A minibinder against bacterial E2 family protein E

The binder covered a surface of E2 family protein E made largely of loops, together with side chains from the neighbouring strands. This surface offered a mixed chemistry: small residues and prolines, exposed backbone, tryptophan rings, and polar groups that included an aspartate and a histidine. None of the binders described here was made or assayed, and all structures and effects on binding are computed predictions.

Target sequence: MSILERHFQDISKKHPNATLELQSGGTAVVSMPAVQLPKGWNRAEVGIKFVVPAGYPQAAPDCFWAEPALALEHGGTPQNTGQQATPGVPSEWLWFSWHPSTWKPNSDNLLTYLNVIRRRLGEAR

Starting binder, 67 residues: SFEAAFRALAEAAPTPSQEEVVREFRAYARWFVARHFPNGRGTEDDLRRFAETARNFLEYIRQLAQQ

Modelled complex:
Amino acid sequence: MSILERHFQDISKKHPNATLELQSGGTAVVSMPAVQLPKGWNRAEVGIKFVVPAGYPQAAPDCFWAEPALALEHGGTPQNTGQQATPGVPSEWLWFSWHPSTWKPNSDNLLTYLNVIRRRLGEAR
Amino acid sequence: SFEAAFRALAEAAPTPSQEEVVREFRAYARWFVARHFPNGRGTEDDLRRFAETARNFLEYIRQLAQQ
């Protein structure tokens, strides 16, 4: 069992509907089908995906994608977003350029990056 | 118990070779460049993050050389 698969088990214990899909080229995609959103977004929950780079955990995940049409409550475009094609993420998903401020390969893991995602989505901006 | 200890050992991740770590870094670099440097230019933040990641790989390679 790879380090990635062991670290993903910590995700699946807390989020049993989460999935891990290996891609050609050495990346993997983690999918979270329902992340809860606070007031200020146009929906109460959203599916997200993030890419785990080749060479994890020496390389950190550094951006994520949300289901299409995620927007601020009154229709505004969230900050730090755009469009980025990547294997394993459907076209039209909203890309967030959002990454850890620091990364320590020996202590940080997939839950570390999920917390980075949750903190970003905890602010409707 | 013996069975628990055996299962934990069997589930431990294997230690990679230095060559495997270098291959992983090359794959990471291609992916990073494609995402952040599509026109050959990245931000200072992109360059800093790439450099930090490269140091992580180098440190891991050094650790493997000391085994």

In the starting model, the binder met the target with its second and third helices. From helix 2, Glu24 lay against target Gly55, Tyr28 against Pro53 and Ala59, and Trp31 against Thr27, Val51 and Pro53. Binder Arg35 reached target Cys63 and Gln84, and binder His36 hydrogen-bonded to target Asp62. From helix 3, Asp45 and Arg49 engaged target His99, with Arg49 also pairing with Asp62. Further along that helix, Thr53, Asn56, Phe57 and Tyr60 covered the target loop around Gln58 and Ala59.

Each round tested a mutation of the binder against the reference, the best design up to that point.

Round 1. The mutation E19R, in helix 2, improved predicted binding. Neither the glutamate nor the arginine made steady contact with the target, and elsewhere binder Trp31 lost its packing against target Pro53, so the contacts did not explain the gain. Reversing a charge may have altered long-range electrostatics or interactions within the binder. The Arg19 design became the reference.

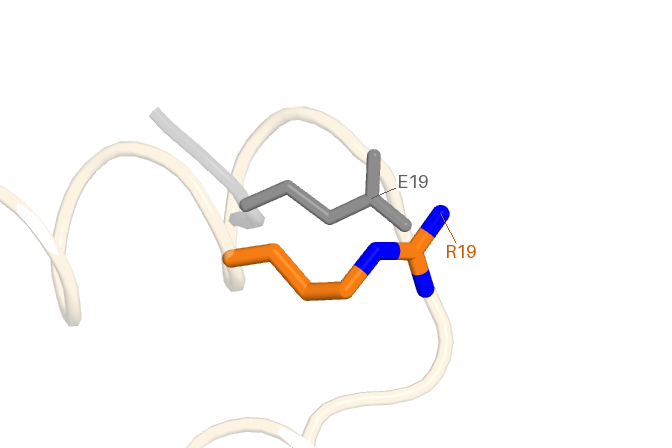
E19R, with no target residue near enough to draw; close-ups show the old side chain in gray, the new one in orange and target residues in blue. The close-ups each come from a single predicted structure, whose polar contacts are dashed; the text follows the consensus of the predictions, so the two can differ.

Round 2. With R49K, in helix 3, computed binding went down. Arg49 had formed a salt bridge with target Asp62 and had both hydrogen-bonded to and packed against His99. Lysine kept the positive charge but lost the bridge and that hydrogen bond. It lay against target His99 and Ser101 and bonded to the backbone of Pro100 and Ser101, while binder Glu52 gained a bond to the backbone of target Trp103. These new bonds apparently did not make up for the fit of arginine's broad guanidinium group, and Arg49 stayed.

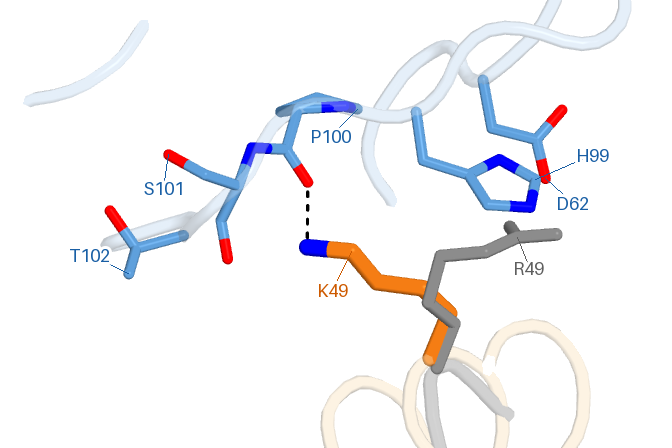
R49K beside target Asp62, His99, Pro100 and Ser101.

Round 3. R35N, in helix 2, left predicted binding essentially unchanged. In the reference, Arg35 packed against target Cys63, Gln84 and Trp95 and hydrogen-bonded to Gln84, Thr86 and the backbone of Ala85. The shorter asparagine retained only a backbone hydrogen bond to Gln84, and binder Trp31 regained target Pro53. Losing so much at no evident cost suggested that the arginine's network gave little net benefit, perhaps because its polar groups had to give up water to form it. The mutation was not kept.

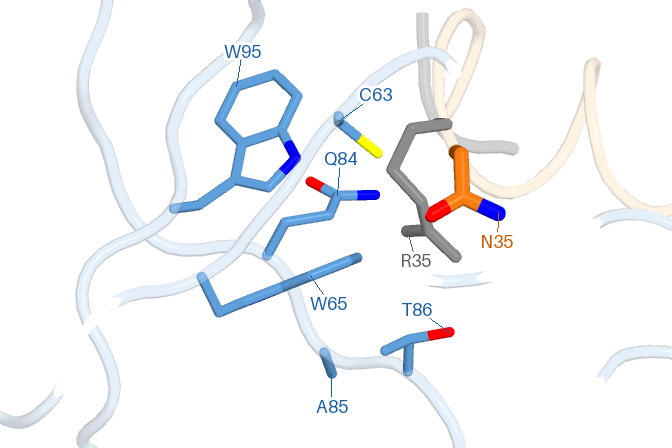
R35N with target Cys63, Gln84, Ala85, Thr86 and Trp95.

Round 4. The design carrying E52P, in helix 3, ranked far lower. Glu52 had only grazed target Thr102 and Trp103, and proline made no steady contact. Although binder Trp31 recovered target Pro53, binder Arg35 lost hydrogen bonds to target Gln84 and Ala85, and binder Asp45 lost its bond to target His99. Proline lacks the amide hydrogen needed within a helix, so the likely cause was distortion of a helix that carried much of the interface. Glu52 was retained.

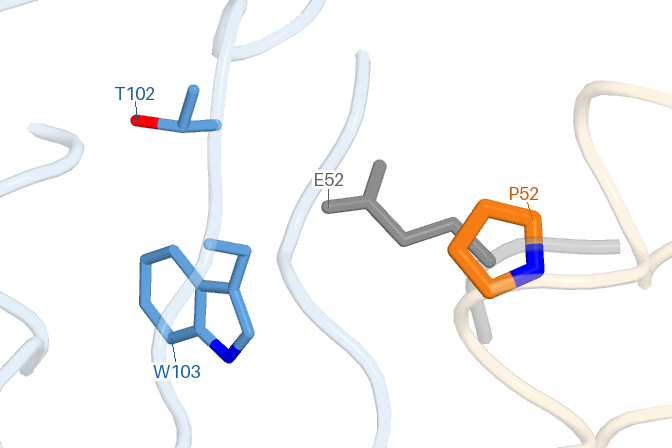
E52P near target Thr102 and Trp103.

Round 5. After D45E, in helix 3, predicted affinity was about the same. Asp45 had hydrogen-bonded to target His99, whereas glutamate, with the same charge and an extra methylene, merely brushed it. Binder Trp31 again picked up target Pro53. The bond from position 45 appeared dispensable, and the reference stood.

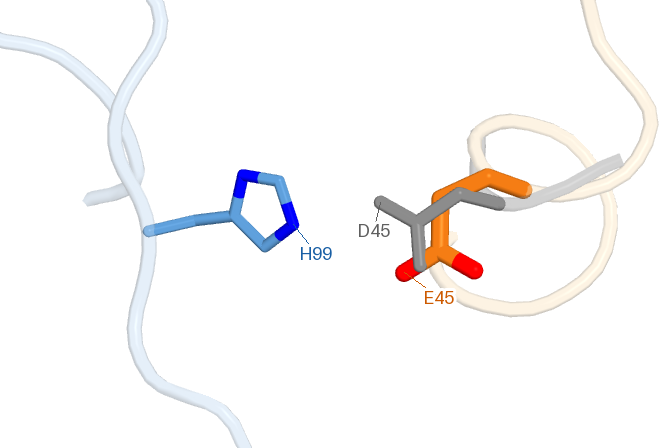
D45E next to target His99.

Round 6. R49Q made no appreciable difference to computed binding. Glutamine still packed against target His99, but the hydrogen bond to it and the salt bridge to Asp62 were gone. Binder Phe32 and His36 now packed against target Asp62, and His36 against His99 as well, while the bonds from binder Arg35 to target Thr86 and from binder Asp45 to target His99 disappeared. The added packing may have offset the losses. Because neutral glutamine was tolerated, loss of the salt bridge alone could not account for the lysine result. The reference kept Arg49.

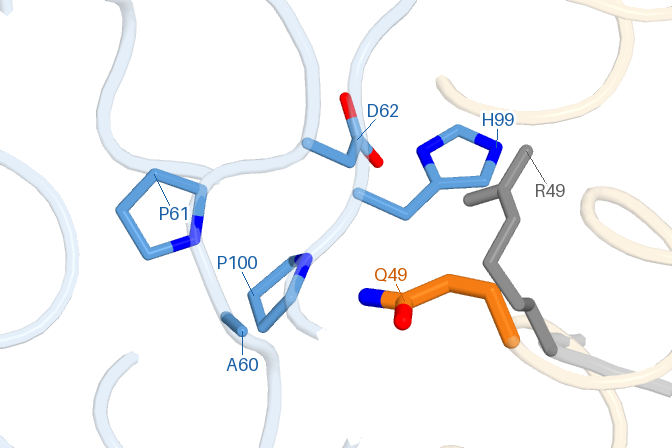
R49Q among target Pro61, Asp62, His99 and Pro100.

Round 7. The R48K variant, altered in helix 3, ranked level with the reference. Neither basic side chain held a steady contact with the target. Elsewhere, binder Trp31 gained target Pro53 and binder Arg35 lost a hydrogen bond to target Gln84. An exchange that preserved charge outside the contact surface seemed to matter little, and it was not adopted.

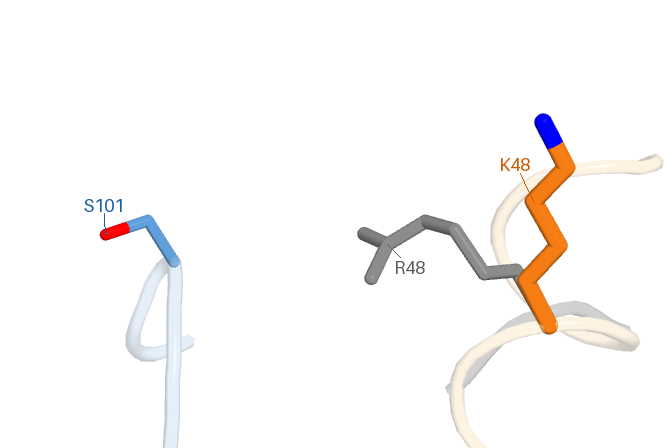
R48K with target Ser101.

Round 8. Predicted affinity decreased with R49Y. Tyrosine packed against target Asp62, His99 and Pro100 but replaced neither the arginine's salt bridge nor its hydrogen bond. Binder Phe32 gained packing on target Asp62, and binder Asp46 took over from Asp45 in bonding to target His99. A rigid ring may have suited this polar site less well than the flexible side chains of arginine and glutamine, although lysine had shown that flexibility was not enough. Arg49 remained.

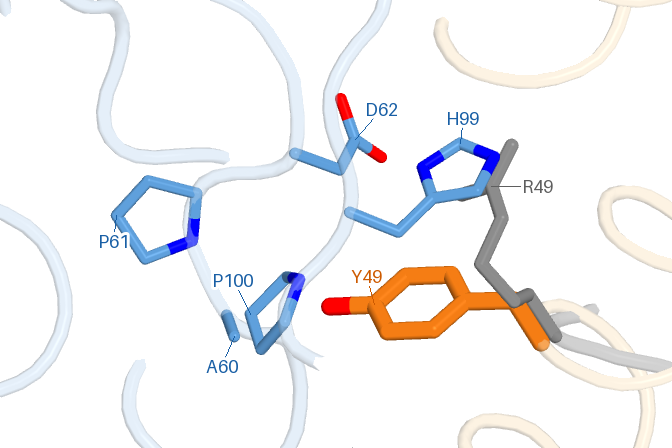
R49Y beside target Asp62, His99 and Pro100.

Round 9. For E52Q, predicted binding was effectively unchanged. The glutamate's slight touch on target Thr102 and Trp103 vanished, and binder Trp31 regained target Pro53, a contact that had come and gone without tracking the outcome. Glutamine removed the charge while remaining well suited to a helix, which supported the inference that proline had done its damage through the backbone. The reference was not replaced.

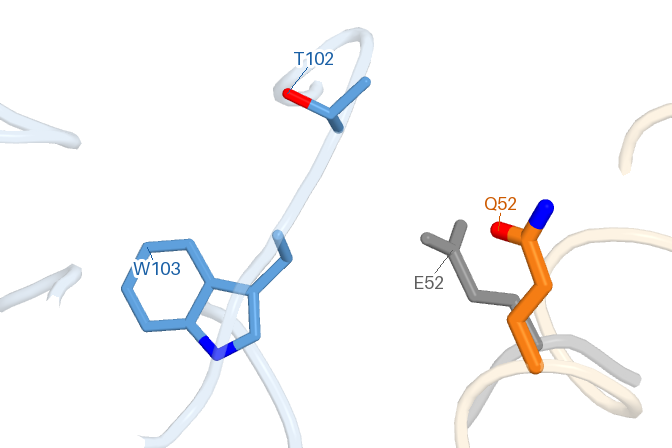
E52Q near target Thr102 and Trp103.

Round 10. When R35I was introduced, computed binding went up. Isoleucine gave up the arginine's side-chain hydrogen bonds and its packing on target Cys63 and Gln84, but kept the backbone bond to Gln84 and packed against both Trp65 and Trp95. Binder Trp31 regained target Pro53 and formed a hydrogen bond to Thr86, previously a partner of the arginine. Asparagine had brought no gain, so removing arginine was not sufficient. The benefit probably came from setting a compact hydrophobic group against the target's tryptophans, possibly helped by the new Trp31 bond. This design, with Arg19 and Ile35, became the reference.

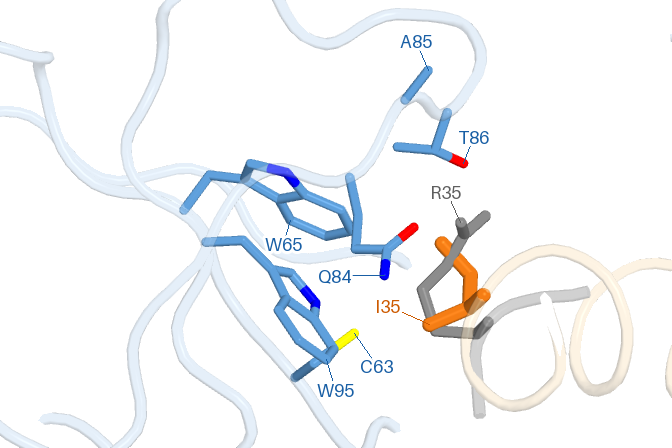
R35I with target Trp65, Gln84, Thr86 and Trp95.

Round 11. E52R ranked about equal to the new reference. Glu52 had no steady target contact in that design, while arginine reached the backbone of target Ser101 with a hydrogen bond. Such a bond at the rim of an interface competes with water and restrains a long side chain, which may explain why it brought no clear gain. Glu52 stayed.

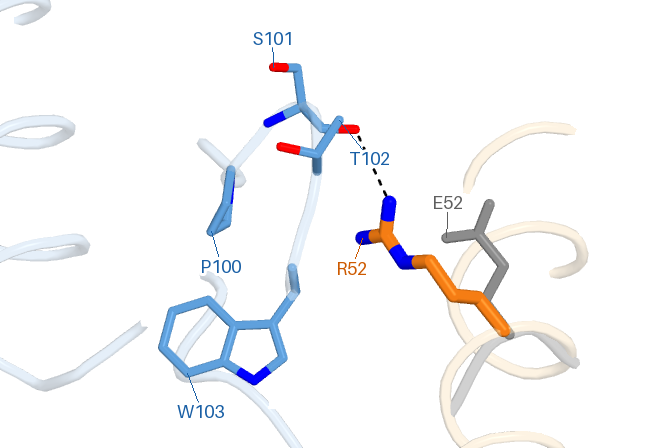
E52R alongside target Pro100, Ser101, Thr102 and Trp103.

Round 12. Computed binding held steady with Y28F, in helix 2. Phenylalanine packed against target Pro53 and Ala59 just as tyrosine had. The ring, rather than its hydroxyl, therefore seemed to be what these nonpolar residues used. Tyr28 was retained.

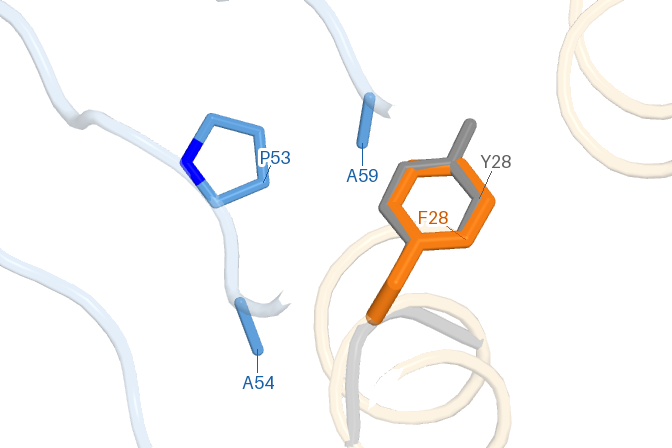
Y28F against target Pro53, Ala54 and Ala59.

Round 13. A10R, in helix 1, had no clear effect on predicted affinity. Neither residue made steady contact with the target. Adding positive charge away from the interface was thus not a general route to the gain seen at position 19, and the mutation was set aside.

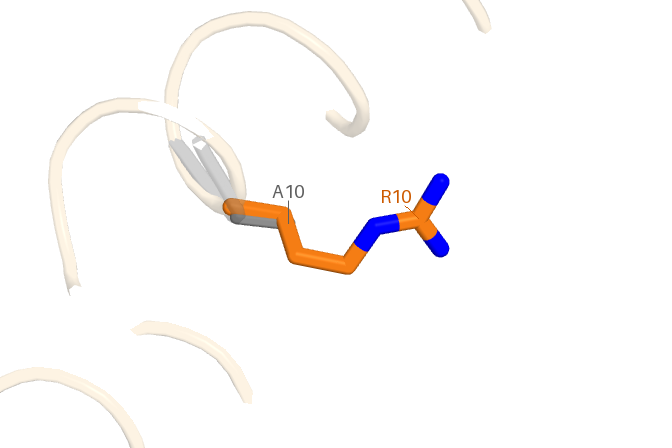
A10R, with no target residue close enough to be drawn.

Round 14. With V22A, in helix 2, the ranking hardly moved. Position 22 lacked steady target contact before and after, although binder His36 gained packing against target Asp62. The binder apparently tolerated the smaller side chain, but the reference kept Val22.

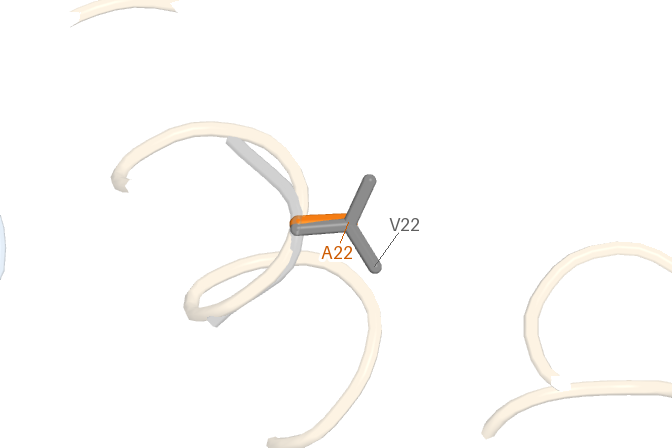
V22A, with no target residue within drawing range.

Round 15. Predicted binding was much the same after A27G, also in helix 2. Alanine had lightly touched target Gly25 and Ala54, and glycine grazed only Ala54. The methyl group seemed to contribute little, and glycine's tendency to loosen helices carried no visible penalty here. Ala27 remained.

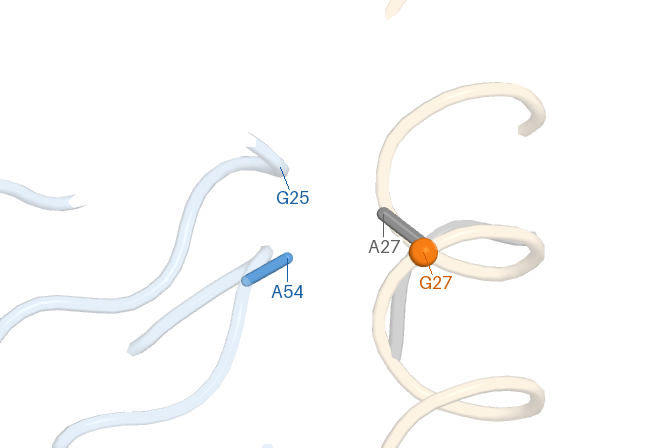
A27G near target Gly25 and Ala54.

Round 16. D45S neither raised nor lowered computed binding appreciably. In this reference Asp45 only skimmed target His99, as did the serine, and binder His36 gained packing on target Asp62. Together with the glutamate variant, this suggested that position 45 needed neither a precise length nor a negative charge. The reference was kept.

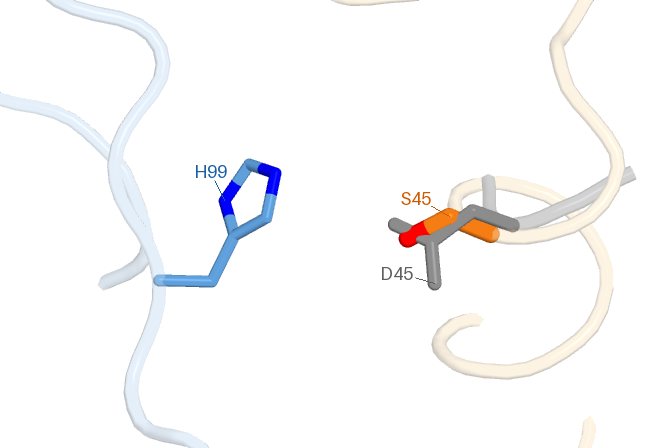
D45S next to target His99.

Round 17. F57D, in helix 3, greatly reduced predicted binding. Phe57 had packed against target Gly55, Gln58 and Ala59, whereas the aspartate variant could not be placed on the target with confidence, so its contacts were unknown. The mutation probably removed a central hydrophobic contact and put a charge where it would be costly to bury; it may also have disturbed the binder's own packing. Phe57 was retained.

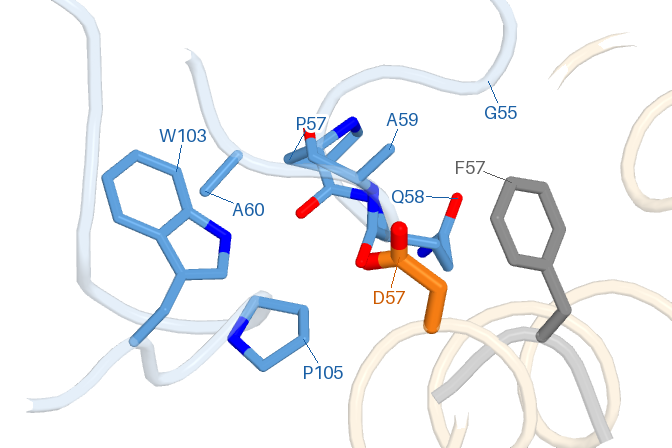
F57D, with the variant laid onto the earlier design's pose, beside target Gly55, Gln58, Ala59, Trp103 and Pro105.

The best design overall was that of round 10, carrying E19R and R35I. It ranked far higher than the starting binder, and its interface was predicted with confidence.

Final binder: SFEAAFRALAEAAPTPSQREVVREFRAYARWFVAIHFPNGRGTEDDLRRFAETARNFLEYIRQLAQQ

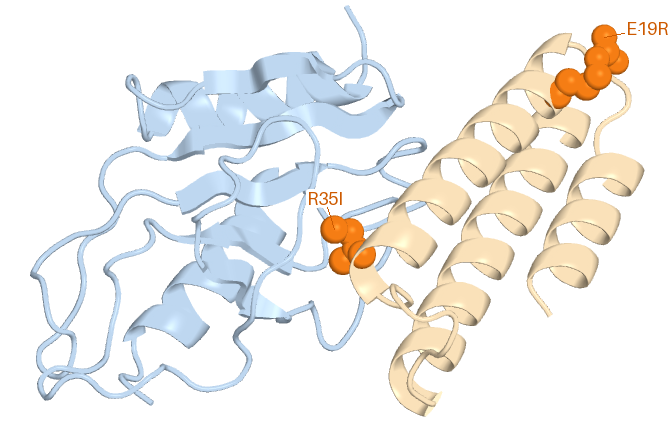
The final complex, with the target in pale blue, the binder in pale orange and the side chains that differ from the start as orange spheres.

On this target, the predictions favored hydrophobic cover of the exposed loops and strands. That meant phenylalanine at binder position 57 over target Gly55, Gln58 and Ala59, either tyrosine or phenylalanine at 28 against target Pro53 and Ala59, and isoleucine at 35 against target Trp65 and Trp95. Beside the polar pair of target Asp62 and His99, they favored arginine at binder position 49, with glutamine about as good. Arginine was also preferred to glutamate at binder position 19, for reasons the contacts did not reveal.

Binder Trp31, spanning target Thr27, Val51, Pro53, Asp62 and Cys63 and bonded to Thr86, completed the modelled interface along with binder Glu24, His36, Thr53, Asn56 and Tyr60. None of these was mutated, so their requirements remained untested. Binder positions 10, 22, 27, 45 and 48 tolerated the changes tried, as did 52 when given glutamine or arginine. The predictions argued against lysine or tyrosine at 49 and, most strongly, against proline within helix 3 at 52 and aspartate in place of the ring at 57.